Substitutions in a helical minibinder against a gammaproteobacterial preprotein translocase

The starting design is a 63-residue, two-helix minibinder set against a protein from Gammaproteobacteria annotated as a preprotein translocase. Every structure and binding outcome here is computed, not measured.

Target sequence: MPDTPLTHRQLAARLGRDTLAAVVSDFYDRVQHDVDLAPTFAHVRDWAEVKARITHFWWLDLGGERYRDDVYNPHTVHRHVGAQPEQVAPWLRLFEATVHDHLPPDLAEIWLTRVRRMADWVRTELQDPTPRPGRAADLSR

Starting design: LEEEFRRLWRAQNDSQIANNELSDRAIESGASQEVRDRIEELAGEAFTYYLRRLRELAERAAQ

The predicted pose of the binder on its target:
Amino acid sequence: MPDTPLTHRQLAARLGRDTLAAVVSDFYDRVQHDVDLAPTFAHVRDWAEVKARITHFWWLDLGGERYRDDVYNPHTVHRHVGAQPEQVAPWLRLFEATVHDHLPPDLAEIWLTRVRRMADWVRTELQDPTPRPGRAADLSR
Amino acid sequence: LEEEFRRLWRAQNDSQIANNELSDRAIESGASQEVRDRIEELAGEAFTYYLRRLRELAERAAQ
Repeated sequence: MPDTPLTHRQLAARLGRDTLAAVVSDFYDRVQHDVDLAPTFAHVRDWAEVKARITHFWWLDLGGERYRDDVYNPHTVHRHVGAQPEQVAPWLRLFEATVHDHLPPDLAEIWLTRVRRMADWVRTELQDPTPRPGRAADLSR
Repeated sequence: LEEEFRRLWRAQNDSQIANNELSDRAIESGASQEVRDRIEELAGEAFTYYLRRLRELAERAAQ
């Protein structure tokens, strides 16, 4: 049975960046045709850049080394941070289906355990309808 | 606002890297499940902090 949990470096190595890129690309292709999710992304004009940025995000989350210098454009991404909490569940279901279409169950669960945890963090944050300044009074920065 | 978003996104990514290194060191040293759970709580707090800051900037940019 499993002796110890895998380290992040082991996760990145097991999954591989090309696999992550393929899953992310397929997922966002599916998003564009999903009735519940597509409207949230209607403003996107450069899907190749979205796919590249999100692939890099998951690569880092899984313990991979940084390989790109992201240019973060608020006009292309602010819709993701403005999503509604009710969209998290359909998003997660579509992501899970996509991962399972590309990966055997053991590898899929390694990634999806992390995805589900992040989805819960996102849902919790989005349930606060007014963004709060974190340490807005901290002027030393 | 574009530079602010770039800095926040970079900082969020750097936080992911740092937390992953801490988590890996805890795993490799045989840290208890309690310690590893606490490391994950800190990762969630950092993620939520940066997500909130990005939401705030997106709101300003929409105006």

The binder's first helix runs past the target's Pro74, Phe57, Leu60 and His8, while its second lies along the target's Arg117 to Glu125 and the loop beyond. Each variant is made from, and compared with, the best design so far, called the incumbent.

Variant 1. Isoleucine goes in place of the binder's Glu40, a second-helix residue salt-bridged to target Arg117. Per the model, this probably leaves recognition of the target intact. Ile40 still lies against Arg117, so nonpolar contact may offset the lost charge pair. The starting design remains the incumbent.

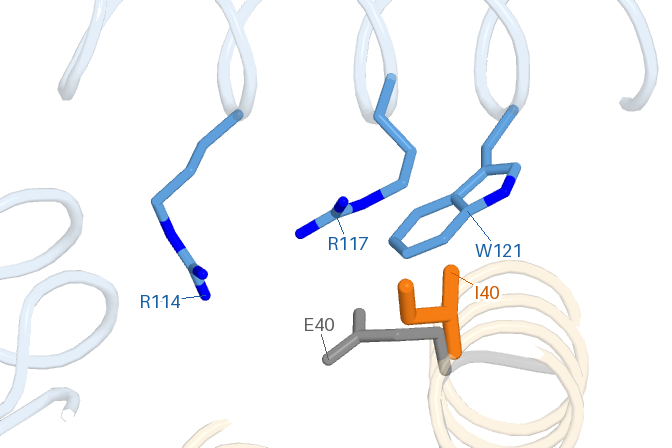
Isoleucine in place of Glu40 near Arg114, Arg117 and Trp121, with the old side chain gray, the new one orange and target residues blue. Throughout, dashed lines are the polar contacts of just the one model drawn; some don't hold up in repeat predictions, and the text doesn't count them.

Variant 2. Valine goes in place of the binder's Asp24, which touches target Thr7 and hydrogen-bonds to His8 and the Arg9 backbone. The substitution pushes predicted binding downward and is dropped. Val24 finds no lasting contact, the binder shifts, and its Asn20 loses hold of His8. Valine's side chain cannot hydrogen-bond, which likely loosens this polar anchor.

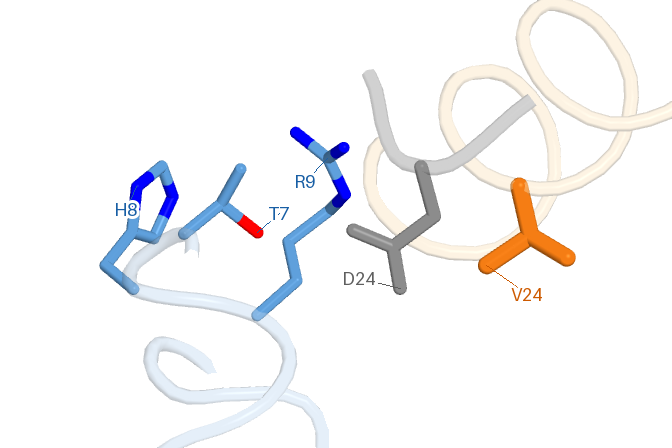
Valine in place of Asp24, with target Thr7, His8 and Arg9.

Variant 3. Aspartate goes in place of the binder's Asn20, which hydrogen-bonds to target His8 and the backbone of Leu60 and Asp61. This probably leaves the binder holding the target far less tightly, by the prediction, and is discarded. No reliable binding arrangement emerges. A plausible cause is that asparagine's amide can donate hydrogen bonds to backbone carbonyls, whereas aspartate presents them with a negative charge.

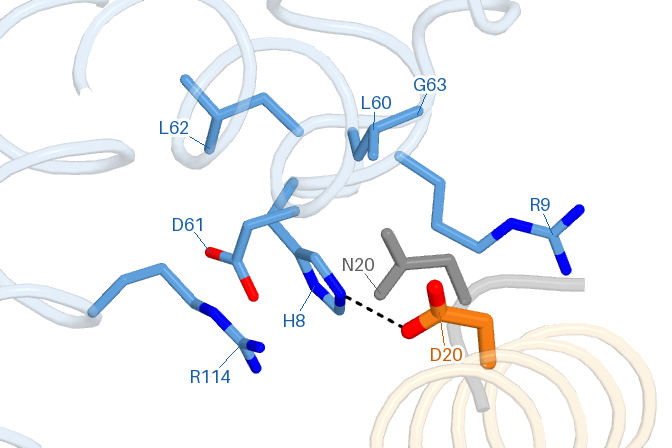
Aspartate in place of Asn20, with target His8, Arg9, Leu60 to Gly63 and Arg114.

Variant 4. Isoleucine goes in place of the binder's Leu54, which grazes target Val81 from the second helix. In the modelling, this appears to be neutral. Ile54 has no regular partner on the target, and there was probably little to lose. The incumbent stands.

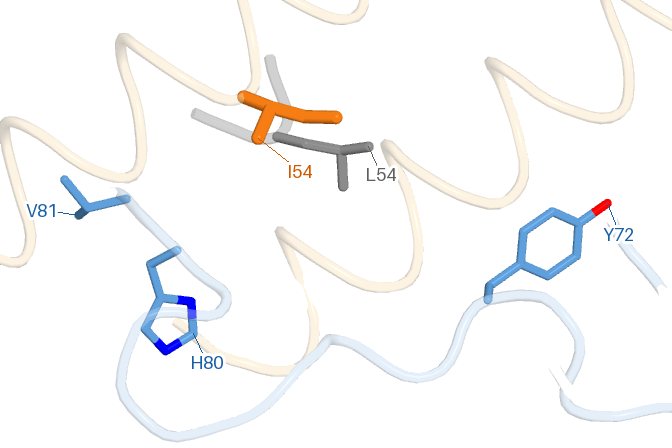
Isoleucine in place of Leu54, with target Tyr72, His80 and Val81.

Variant 5. Arginine goes in place of the binder's Ala43, a second-helix residue that only brushes target Trp121. The prediction: a better binder, and the new incumbent. Arg43 lies against Trp121 and hydrogen-bonds to target His8. Its long side chain seems to fill space alanine left open, outweighing the nearby positive charge of target Arg114.

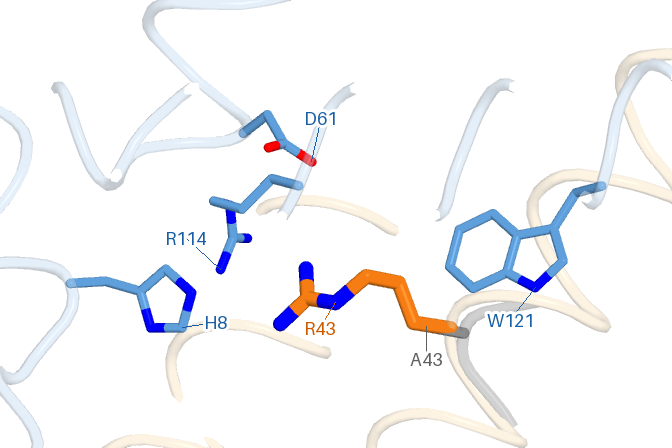
Arginine in place of Ala43, with target His8, Asp61, Arg114 and Trp121.

Variant 6. Methionine goes in place of the binder's Leu1, which has no stable target contact. Per the model, recognition is probably unaffected. Met1 also stays off the target, as might be expected at a chain end, and is not kept.

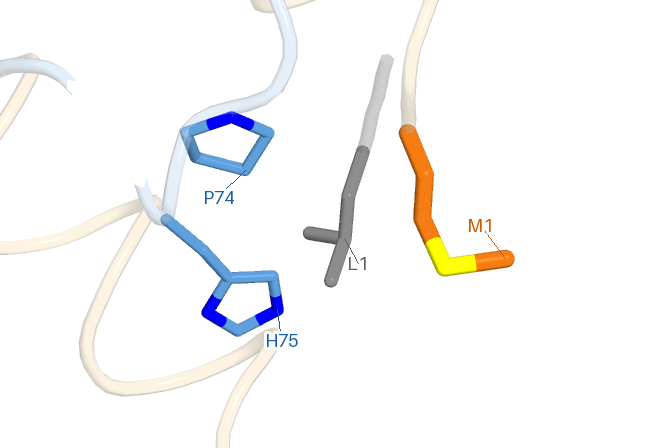
Methionine in place of Leu1, with target Pro74 and His75.

Variant 7. Aspartate goes in place of the binder's Phe5, which touches target Pro74 in the starting design but has no persistent contact in the incumbent. This pushes computed binding down and is dropped. Asp5 does form a salt bridge with target Arg53, so the contacts do not explain the loss. Phenylalanine's nonpolar bulk, or its greater comfort in a helix, may matter more.

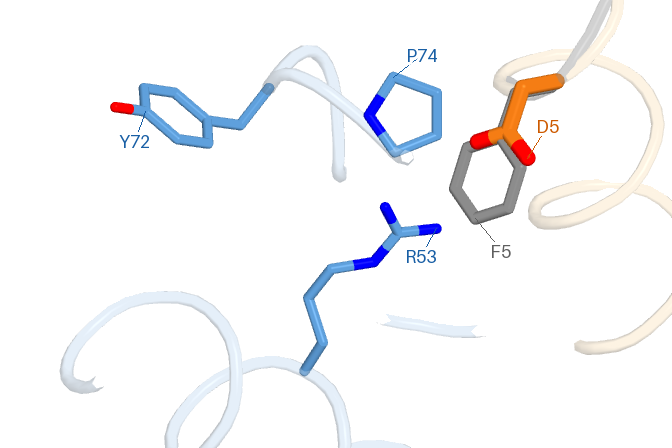
Aspartate in place of Phe5, with target Arg53, Tyr72 and Pro74.

Variant 8. Alanine goes in place of the binder's Glu59, which skims target Thr130 near the end of the second helix. The modelled binder probably holds the target just as tightly. Ala59 makes no consistent contact, suggesting that the glutamate contributes little. The incumbent is unchanged.

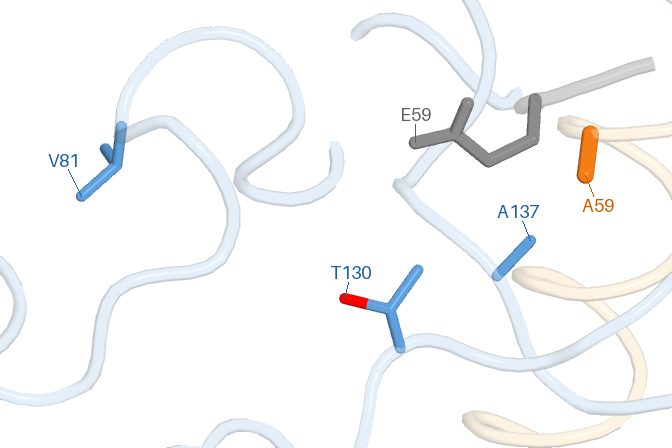
Alanine in place of Glu59, with target Val81, Thr130 and Ala137.

Variant 9. Glutamine goes in place of the binder's Ser23, a first-helix residue in faint contact with target His8. The predicted effect appears neutral. Gln23 rests against His8 but adds no hydrogen bond, perhaps too little to matter. Serine stays.

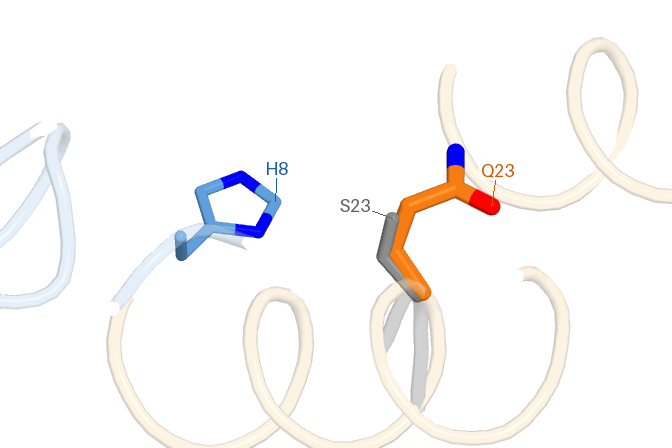
Glutamine in place of Ser23, with target His8.

Variant 10. Proline goes in place of the binder's Arg52, which forms salt bridges with target Glu125 and Asp128. The computed result: a worse binder, not carried forward. Pro52 still touches Glu125, but both bridges disappear and the binder's Thr48 loses contact with Glu125. Proline also tends to distort helices, so lost charge and backbone strain could both contribute.

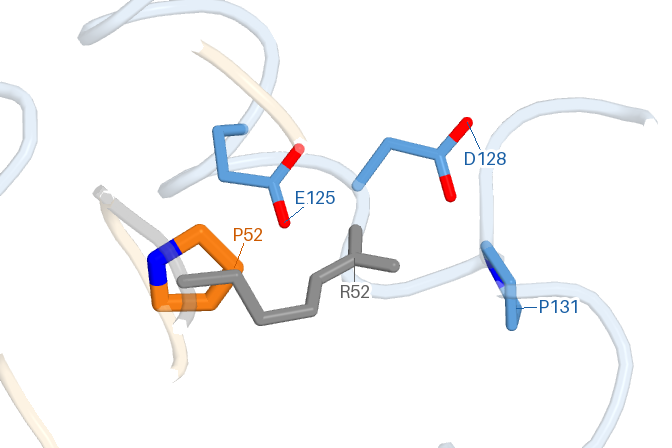
Proline in place of Arg52, with target Glu125, Asp128 and Pro131.

Variant 11. Valine goes in place of the binder's Ala61, near the C-terminus and without lasting target contact. According to the model, recognition probably stays as it is. Val61 likewise finds no partner, and a salt bridge that appears between the binder's Arg43 and target Asp61 brings no evident gain. Alanine is retained.

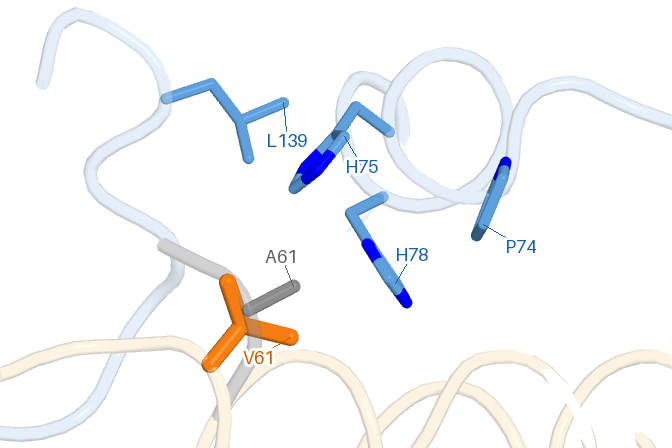
Valine in place of Ala61, with target Pro74, His75, His78 and Leu139.

Variant 12. Glutamate goes in place of the binder's Asp14, which is salt-bridged to target Arg66 from the first helix. Predicted binding moves downward, and the incumbent stands. Glu14 keeps the charge but loses the bridge, and the second helix gives up some contact with target Glu125 and Leu126. The extra methylene probably misplaces the carboxylate.

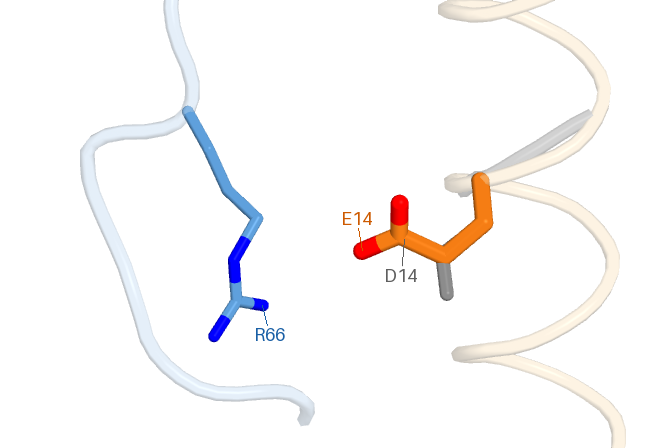
Glutamate in place of Asp14, with target Arg66.

Variant 13. Isoleucine again goes in place of the binder's Glu40, salt-bridged to target Arg117, this time with Arg43 present. The modelled binder probably grips the target more tightly, and it becomes the incumbent. Ile40 lies against Arg117, and Arg43 pairs with target Asp61. Since variant 1 was neutral, the benefit seems to depend on Arg43, one helical turn away. Removing Glu40 may free that arginine to face the target, although the same bridge appears in variants 10 and 11 without an improvement.

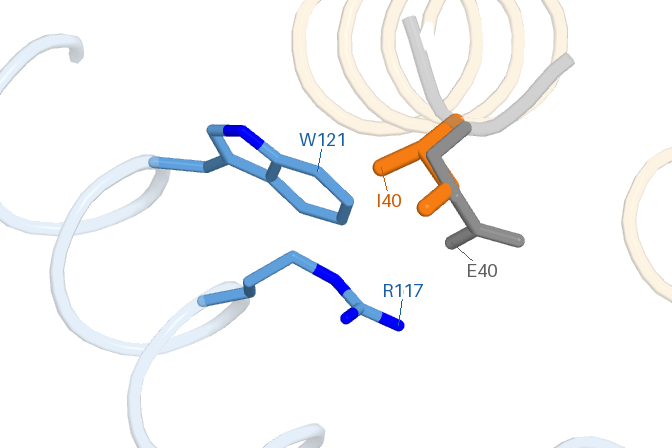
Isoleucine in place of Glu40, with target Arg117 and Trp121.

Variant 14. Leucine goes in place of the binder's Gln12, a first-helix residue that just reaches target Phe57. In the computation, this appears to boost binding, and it is carried forward. Leu12 settles against Phe57, and the binder's Trp9 regains contact with the same ring. A nonpolar side chain likely suits this aromatic surface better than an amide.

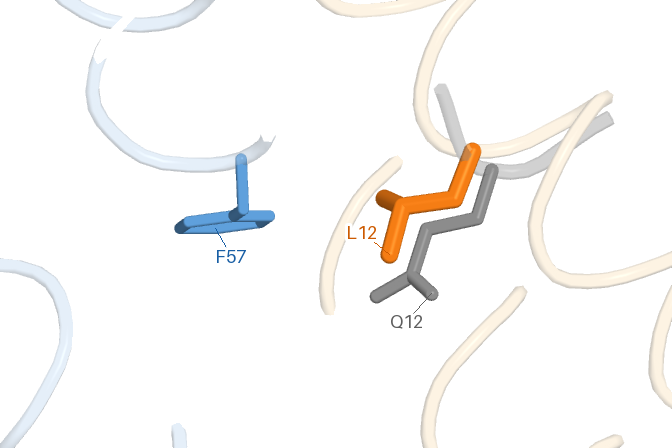
Leucine in place of Gln12, with target Phe57.

Variant 15. Glutamate goes in place of the binder's penultimate residue, Ala62, which has no regular target contact. The prediction: no change in binding. Glu62 only grazes target Val81 and forms no charge pair, so it probably adds little. It is not kept.

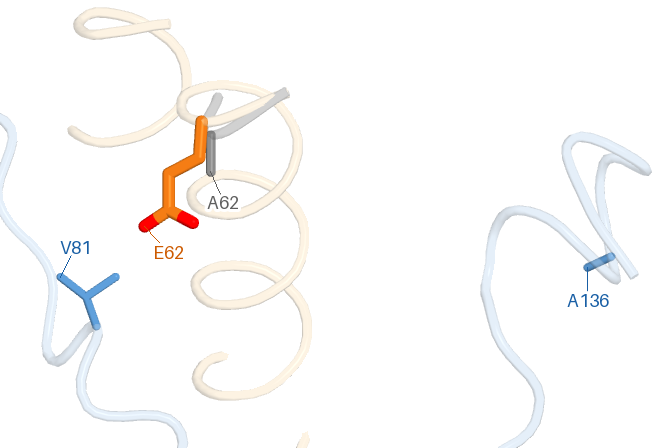
Glutamate in place of Ala62, with target Val81 and Ala136.

Variant 16. Isoleucine goes in place of the binder's Phe47, which sits among target Phe57, Met118, Trp121 and Val122. Per the model, this probably impairs recognition, and it is dropped. Ile47 keeps Met118 and Trp121 but loses Phe57 and Val122. The binder shifts, and its Arg52 loses the bridge to target Glu125. The smaller, branched side chain apparently cannot span this hydrophobic pocket.

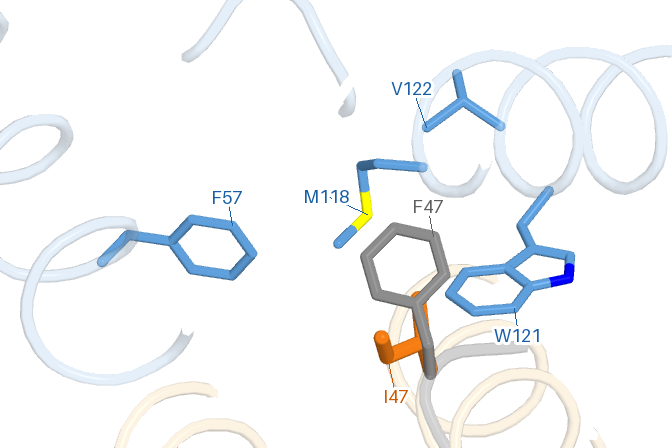
Isoleucine in place of Phe47, with target Phe57, Met118, Trp121 and Val122.

The best design is variant 14, which combines Leu12, Ile40 and Arg43. It is predicted to bind far better than the starting design, with a confidently modelled interface.

Final design: LEEEFRRLWRALNDSQIANNELSDRAIESGASQEVRDRIIELRGEAFTYYLRRLRELAERAAQ

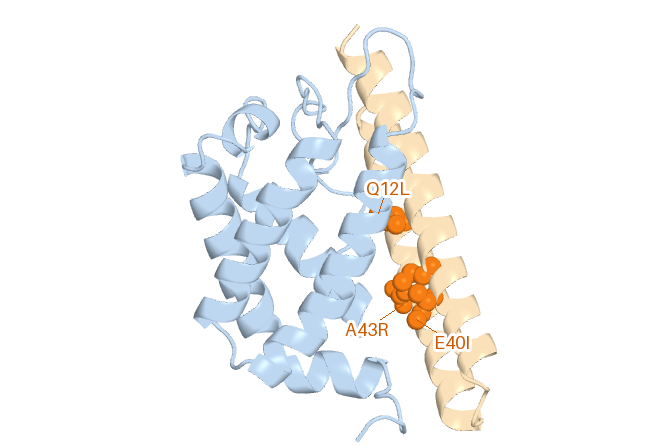
The final complex, with the target pale blue, the binder pale orange and side chains that differ from the start as orange spheres.

Against this target, the predictions favor a hydrophobic center held by precisely placed polar groups. At the center, they favor phenylalanine at binder position 47, leucine at 12 against target Phe57, and arginine at 43 reaching target Trp121, His8 and Asp61. With that arginine present, isoleucine is preferred to glutamate at 40. Around the center, they favor the binder's Asn20 and Asp24 for hydrogen bonds at target His8 and nearby backbone, Asp14 for target Arg66, and Arg52 for target Glu125 and Asp128.

The predictions argue most strongly against aspartate at binder position 20. They also disfavor valine at 24, glutamate at 14, isoleucine at 47, proline at 52 and aspartate at 5, despite that last residue's new salt bridge. Binder positions 1, 23, 54, 59, 61 and 62 tolerate the substitutions tried, with no predicted gain.